# Mutating a minibinder against a Ciona intestinalis peptidylprolyl isomerase

Target: MKMVLDKGSGSLPRPGDVISMHCVGYLDENPPVQFWSTRELGQRIFSFAVGKKQVIKGWDEGAASMKLREKSRLKIEAKKAYGVFGFEAWGIPPNCDIILELEVVSIRRMRQL

Starting binder: QSESELERELRERFERIARAIRELARKIKGRESQRIAMRYGALASAKSENAEEFAPEHLAEAERMVEELRRLLQ

The predicted pose of the binder on its target:
């Protein structure tokens, strides 16, 4: 589920386009617990090729729907994130839904032949 | 061997390797931590939706991750 916080503009990314994003990740708990942030001092914007299974499925699907400079919050079910086993290295427990607050900083089109 | 037995064997092998990935990832620090977390997440979320995708390619990707993790930790 996506909630648009700030509208973006322009065309959506196409499969294979490189999208660069700020991301703040939370465990979907009460209150939410942050597990990752690109916005903290010393951190960097994260980049990946859309639709190429380079990130969790829920993020890949959500990013494909986002425009340049869009800010959105995604609620991602565990099955489209880290699943039944979680990812202890990042403090993500089993069967944990997550929330990603995303901002599209840039979209780079893949060059045609 | 029946097709369901082969699928079970692939799933069990994959899960053992995936567990090794999760354990080794606990030792990774810095920028590599993000890359490993996302790569593992892509693998974990792809498999959970489609059982017939316990194909050799998922196992091969998991094996490549273990190899990379070992190199990063040497």
């Amino acid at each position: 589920m996506k909630m648009v916080l700030d509208k973006g503009s322009g065309s959506l990314p196409r499969p294979g386009d490189v999208i660069s994003m700020h991301c703040v990740g939370y465990l979907d708990e009460n209150p939410p617990v942050q597990f990752w942030s690109t916005r903290e001092l010393g951190q960097r914007i994260f980049s990946f090729a859309v639709g190429k299974k380079q990130v969790i499925k829920g993020w890949d699907e959500g990013a494909a729907s986002m425009k340049l400079r869009e800010k959105s919050r995604l609620k991602i079910e565990a099955k489209k994130a880290y699943g039944v086993f979680g990812f202890e290295a990042w403090g993500i427990p089993p069967n944990c839904d997550i929330i990603l607050e995303l901002e599209v900083v840039s979209i780079r089109r893949m060059r045609q032949l | 061997q029946s097709e369901s037995e082969l699928e079970r064997e692939l799933r069990e092998r994959f899960e053992r390797i995936a567990r090794a990935i999760r354990e080794l990832a606990r030792k990774i620090k810095g920028r590599e931590s993000q890359r490993i977390a996302m790569r593992y997440g892509a693998l974990a979320s792809a498999k959970s939706e489609n059982a017939e995708e316990f194909a050799p390619e998922h196992l091969a990707e998991a094996e490549r991750m273990v190899e990379e993790l070992r190199r990063l930790l040497q």

All structures and binding effects here are predicted, not measured, and could be mistaken.

## Round 1: R to E at position 26, Y to E at 40, S to T at 48, E to L at 49

One would expect this variant to bind far more weakly than the parent sequence, the best binder so far, which only an improvement replaces. No reliable pose emerges. The likely costs are binder Y40's packing against target Y82 and F87, and binder E49's salt bridge to target K57.

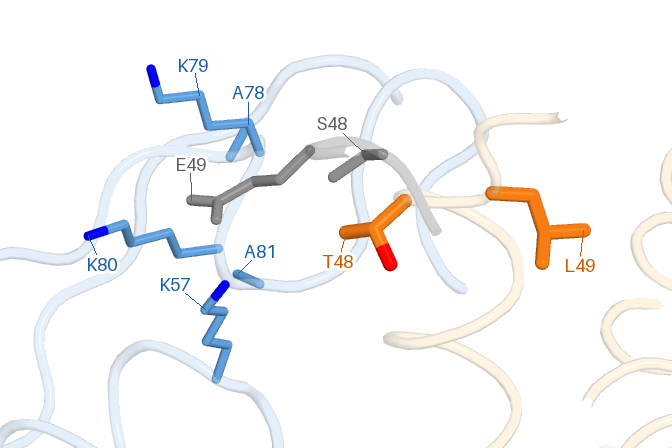
Mutations at 48 and 49 overlaid on the parent's pose near target K57 and K79, with old side chains gray, new ones orange and target residues blue. Only one of the repeated predictions is pictured each time, with dashes for its possible hydrogen bonds; some don't hold up in repeat predictions, and the text doesn't count them.

## Round 2: R to Y at position 26, S to Y at 33, M to A at 38, A to M at 42

Carrying these mutations, the modelled complex appears far less stable, and its pose is uncertain. The parent's M38 nestles among target W36, F46, V55, W59 and W90, a hydrophobic pocket that alanine probably cannot fill.

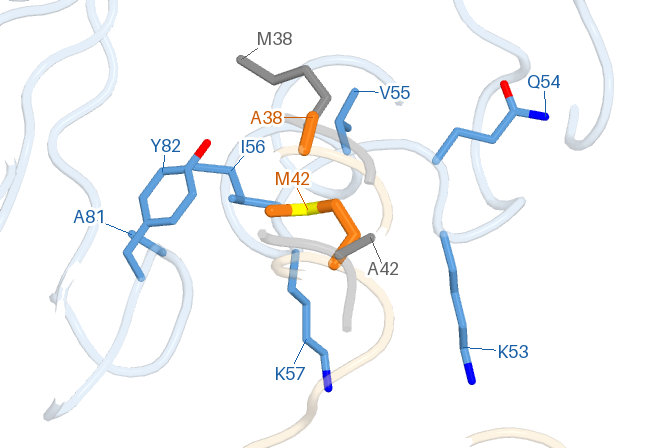
Mutations at 38 and 42 overlaid on the parent's pose near target Q54 and V55.

## Round 3: R to L at position 22, R to K at 26, Y to F at 40, S to H at 45

When these mutations are introduced, predicted binding is essentially unchanged, so the parent stays. Binder K26 gains a salt bridge to target E88, and F40 keeps an aromatic ring against target Y82 and F87. H45, however, loses serine's hydrogen bond to the target K57 backbone, bonding to that of K79 instead. Gains and losses may cancel.

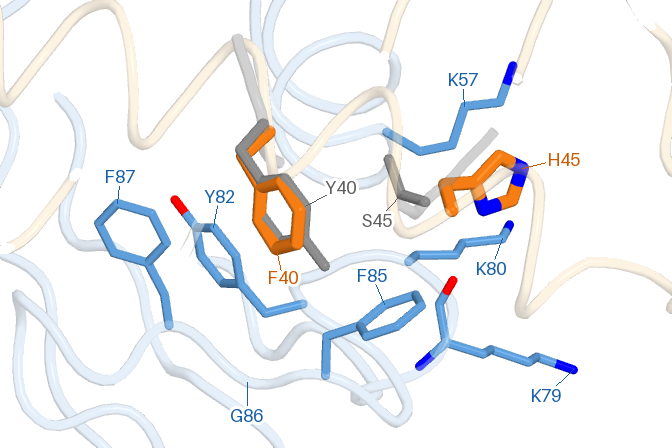
Mutations at 40 and 45 with target K57, K79, Y82 and F87.

## Round 4: A to F at position 37, M to Y at 38, A to Y at 44

For this trio, predicted binding goes down sharply. Binder F37 and Y44 reach additional target residues, but Y38 loses target V55, W59 and W90, and binder Q34's hydrogen bond to target W36 disappears. The larger rings may prevent proper seating.

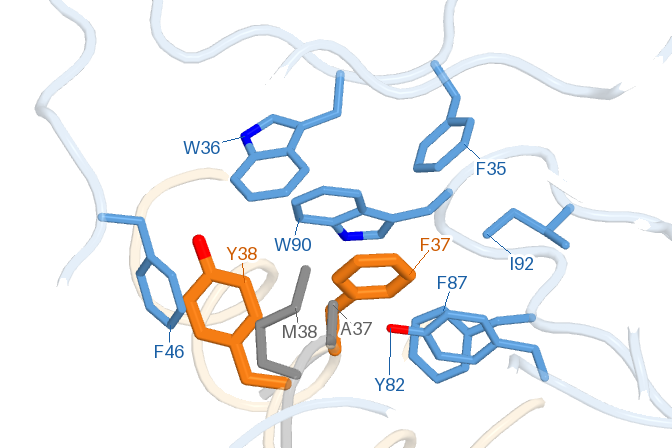
Mutations at 37 and 38 with target W36, F46, F87 and W90.

## Round 5: A to L at position 25, R to L at 39, E to R at 49

One would expect much weaker binding than the parent's. With no dependable pose, the causes are conjectural: binder R49 would bring positive charge to target K57 and K80, and L25 might crowd target F87.

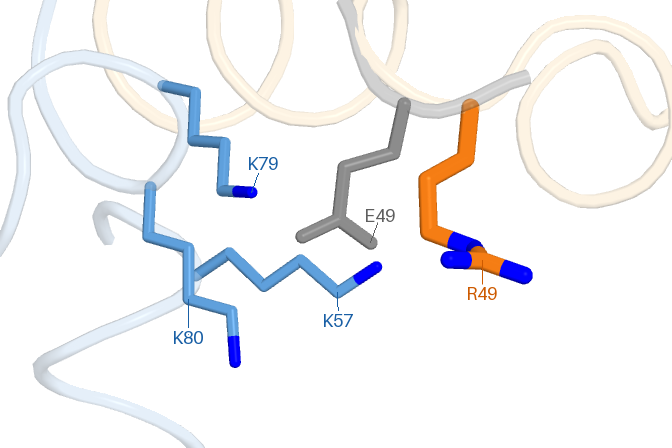
The mutation at 49 with target K57, K79 and K80.

## Round 6: R to T at position 31, A to L at 44, S to H at 48

The predicted complex appears far less stable. Binder T31 removes a like-charge pairing with target R44, and L44 packs against target Y82 and F85. Lost hydrogen bonds may outweigh this: binder S48's to the target K79 backbone, and Q34's to target W36.

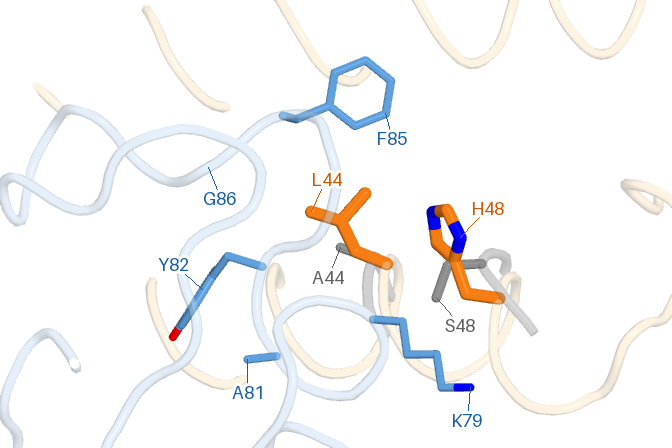
Mutations at 44 and 48 with target K79, Y82 and F85.

## Round 7: A to Q at position 37, Y to F at 40, A to V at 42

With these substitutions, predicted binding is greatly weakened and the pose is unresolved. Since round 3 tolerates F40, suspicion falls on the enlarged alanines. Binder A37 lies against target F87 and W90, and A42 against target K53, Q54 and V55, perhaps with little room to spare.

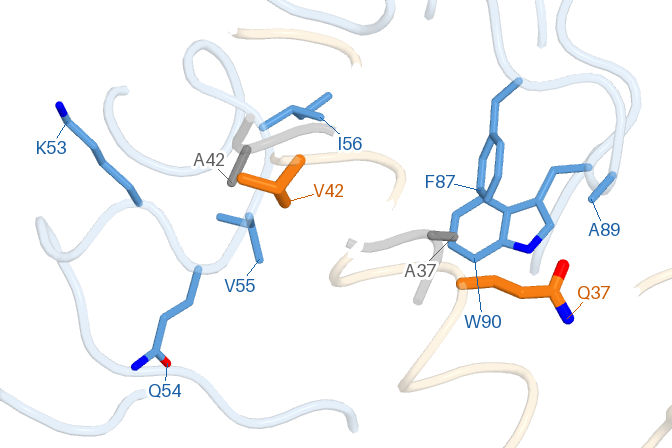
Mutations at 37 and 42 with target Q54, V55, F87 and W90.

## Round 8: Y to W at position 40, A to L at 42, S to Y at 45, E to T at 49

Here, computed binding drops steeply. Binder W40 adds a hydrogen bond to the target G86 backbone, but Y45 and T49 give up the hydrogen bond and salt bridge to target K57. Binder M38 also loses target F46, suggesting that the added bulk shifts the helix.

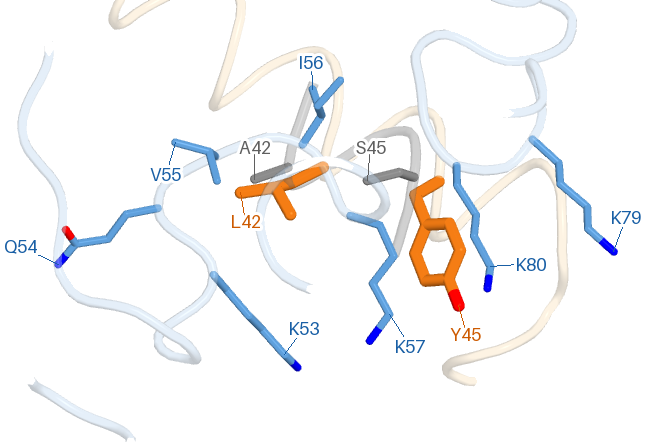
Mutations at 42 and 45 with target Q54, V55, K57 and K80.

## Round 9: R to Q at position 22, R to W at 26, R to Y at 31, S to V at 45

One would expect this variant to bind far more weakly. Its placement is uncertain, leaving the cause open, although binder V45 lacks the hydroxyl that serine offers the target K57 backbone.

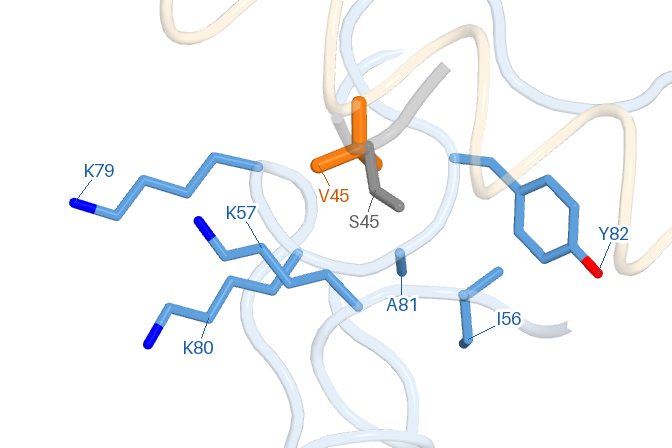
The mutation at 45 with target I56, K57, K80 and A81.

## Round 10: A to L at position 25, G to A at 41, S to G at 45

The modelled complex appears much less stable and has no trustworthy pose. Binder G45 lacks the hydroxyl and may loosen the helix, while A41 adds a methyl group near target I56, A81 and Y82, where space may be short.

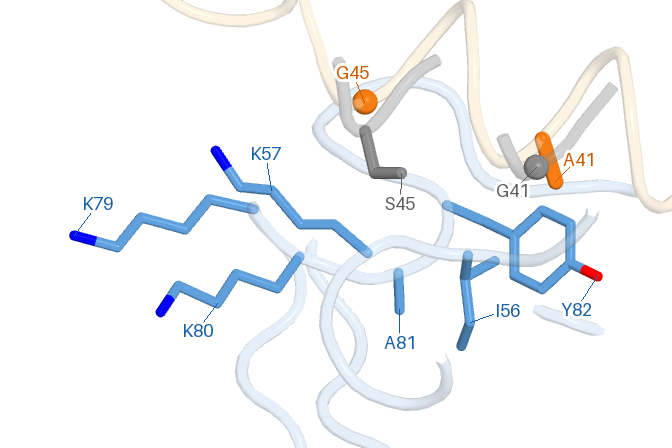
Mutations at 41 and 45 overlaid on the parent's pose near target I56, A81 and Y82.

## Round 11: R to L at position 26, E to D at 32, S to Q at 33, A to L at 46

When these mutations are introduced, predicted binding is improved, and the variant becomes the parent sequence. Binder L26 keeps arginine's packing against target E88 and A89. Q33 trades a hydrogen bond to target W90 for packing against A89 and W90, and L46 newly reaches target K53. D32 makes no lasting contact. Extra packing around an intact core plausibly helps, but no mutation can be credited alone.

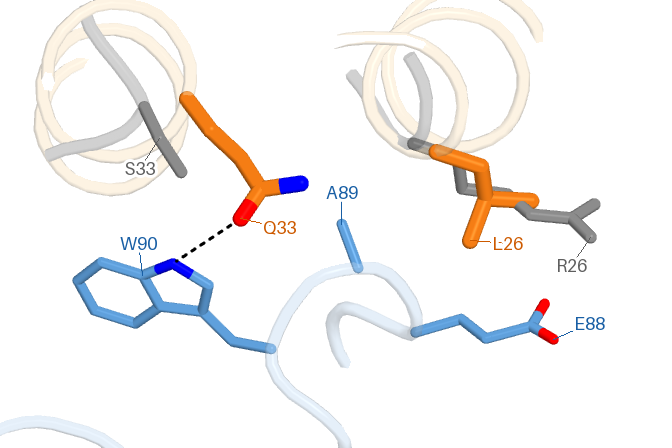
Mutations at 26 and 33 with target E88, A89 and W90.

## Round 12: Q to L at position 33, Y to H at 40, A to L at 42, E to R at 53

For this set, predicted binding falls far below the new parent's, with no credible pose. Binder H40 offers target Y82 and F87 a smaller, more polar ring, and L42 may crowd target Q54 and V55.

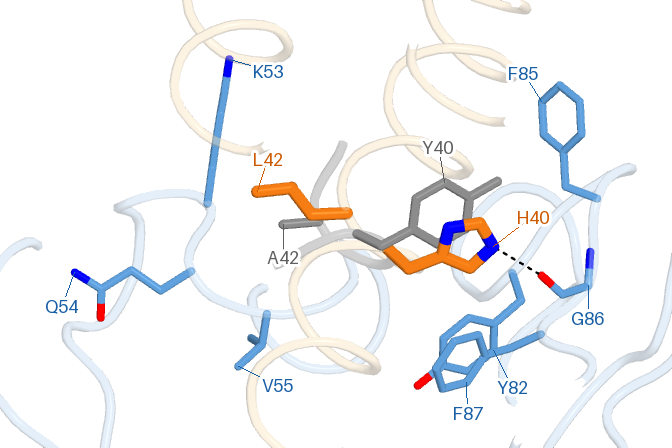
Mutations at 40 and 42 with target Q54, V55, Y82 and F87.

## Round 13: A to P at position 25, L to E at 26, Q to I at 33, L to H at 46

One would expect far weaker binding. Although binder H46 gains a hydrogen bond to the target V55 backbone, positions 25 and 26 lose hold of target F87, E88 and A89. Proline may distort the first helix, and glutamate may be repelled by target E88.

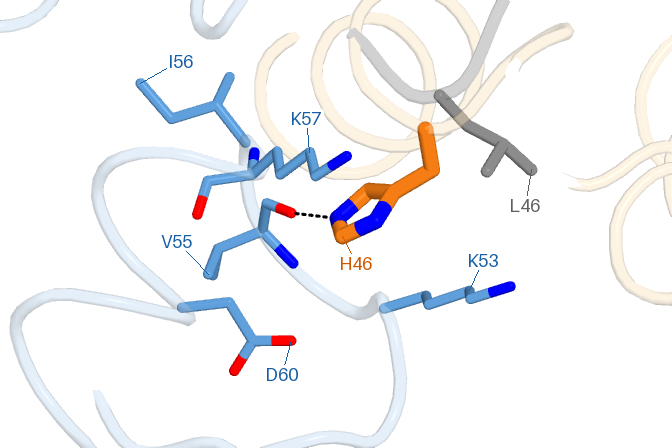
The mutation at 46 with target K53, V55 and K57.

## Round 14: A to V at position 25, M to L at 38, S to H at 48, E to L at 49

Carrying these mutations, the computed complex appears far less stable and cannot be placed reliably. Branched L38 may fit the target's aromatic pocket less well than flexible methionine, and binder L49 removes the acid beside target K57 and K80.

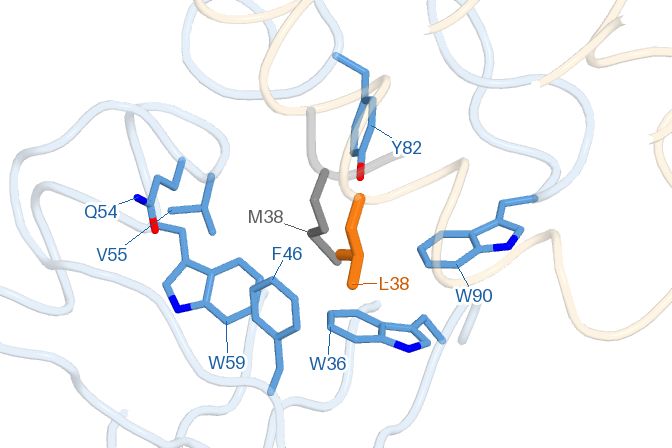
The mutation at 38 with target W36, F46, W59 and W90.

## Round 15: M to H at position 38, K to A at 47, N to T at 50

With these changes, predicted binding is improved, making this the parent sequence. Binder H38 keeps methionine's contacts with target W36, F46, W59 and W90, and its compact ring may suit these aromatic walls. A47 touches target F85, which lysine did not, and binder R22 gains a hydrogen bond to the F85 backbone. T50, like asparagine, only grazes target K57. The individual contributions remain unseparated.

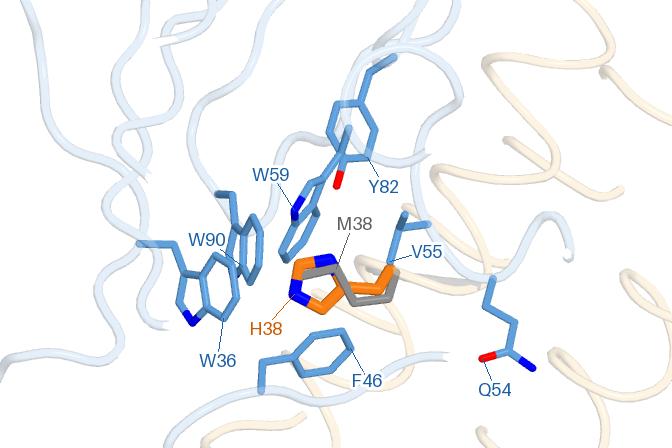
The mutation at 38 amid target W36, F46, W59 and W90.

## Round 16: A to L at position 18, A to E at 20, F to I at 54

Here, predicted binding goes down. Binder L18 packs against target F85, but binder F14 loses that contact and A37 loses its backbone hydrogen bond to target Y82. Positions 20 and 54 make no steady target contact before or after, so the contacts explain the decline only partly.

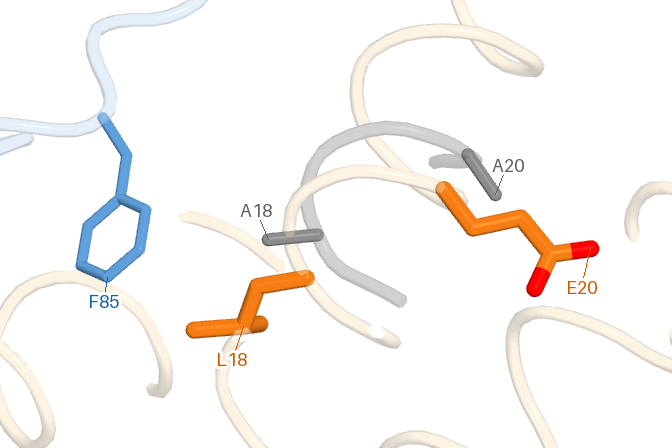
Mutations at 18 and 20 with target F85.

## Round 17: R to Y at position 31, Y to M at 40, A to V at 44

One would expect this variant to bind much more weakly. Binder Y31 loses packing against target R44, and M40 gives up target Y82 and the hydrogen bond to the G86 backbone. Although V44 reaches target F85, binder R22 releases F85 and F87, suggesting a poorer grip on this loop.

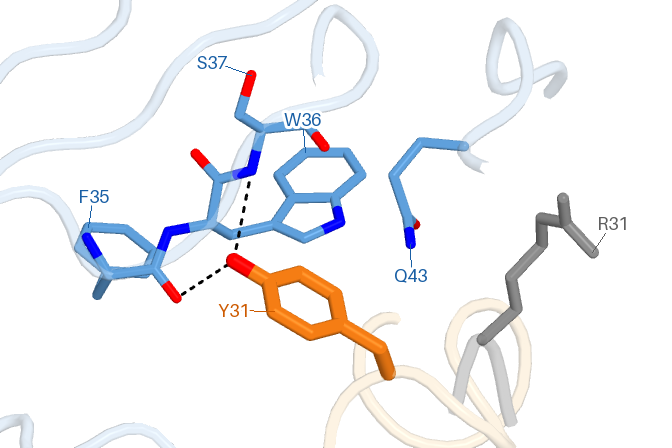
The mutation at 31 near target F35 and W36, with the old binder overlaid on the new pose.

## Round 18: A to S at position 37, H to F at 38, A to R at 47, E to K at 49

The modelled complex appears far less stable. Binder F38 retains the pocket contacts and R47 still touches target F85. However, S37 loses the backbone hydrogen bond to target Y82, and K49 replaces salt bridges to target K57 and K80 with probable repulsion.

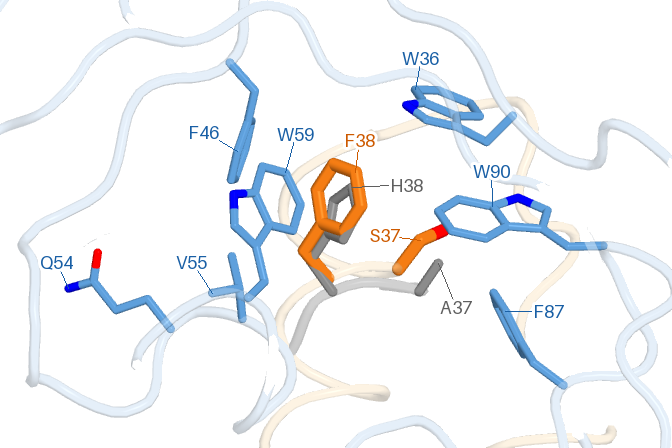
Mutations at 37 and 38 with target W36, W59, F87 and W90.

## What the target asks of a binder

The best predicted design combines the mutations of rounds 11 and 15: QSESELERELRERFERIARAIRELALKIKGRDQQRIAHRYGALASLASETAEEFAPEHLAEAERMVEELRRLLQ

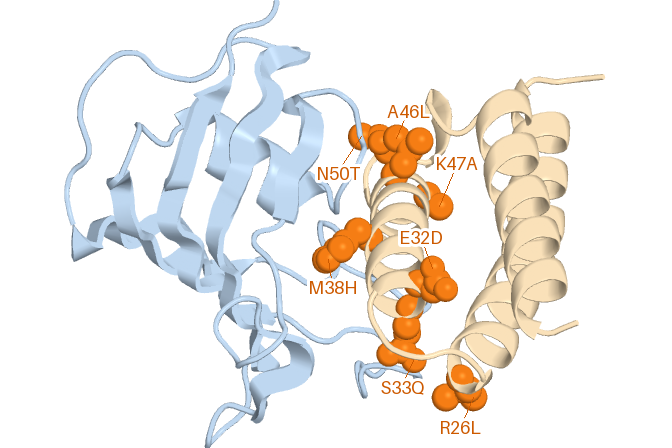
The final complex, with the target pale blue, the binder pale orange and mutated side chains as orange spheres.

Because mutations always come in groups, each preference is an inference. The predictions favor a second helix that places histidine or methionine at 38 in the target's pocket of W36, F46, W59 and W90, with Q34 hydrogen bonding to target W36. They favor tyrosine, or possibly phenylalanine, at 40 against target Y82 and F87, serine at 45 for the target K57 backbone, and glutamate at 49 for target K57 and K80.

Around this core, they favor binder R22 and A47 beside target F85, with L26, Q33 and L46 packing at the edges. They favor keeping alanine at binder positions 25, 37, 42 and 44, since every variant that enlarges one fares far worse. The changes to avoid are bulk at those sites, proline or glutamate at 25 and 26 respectively, and loss of the negative charge at 49.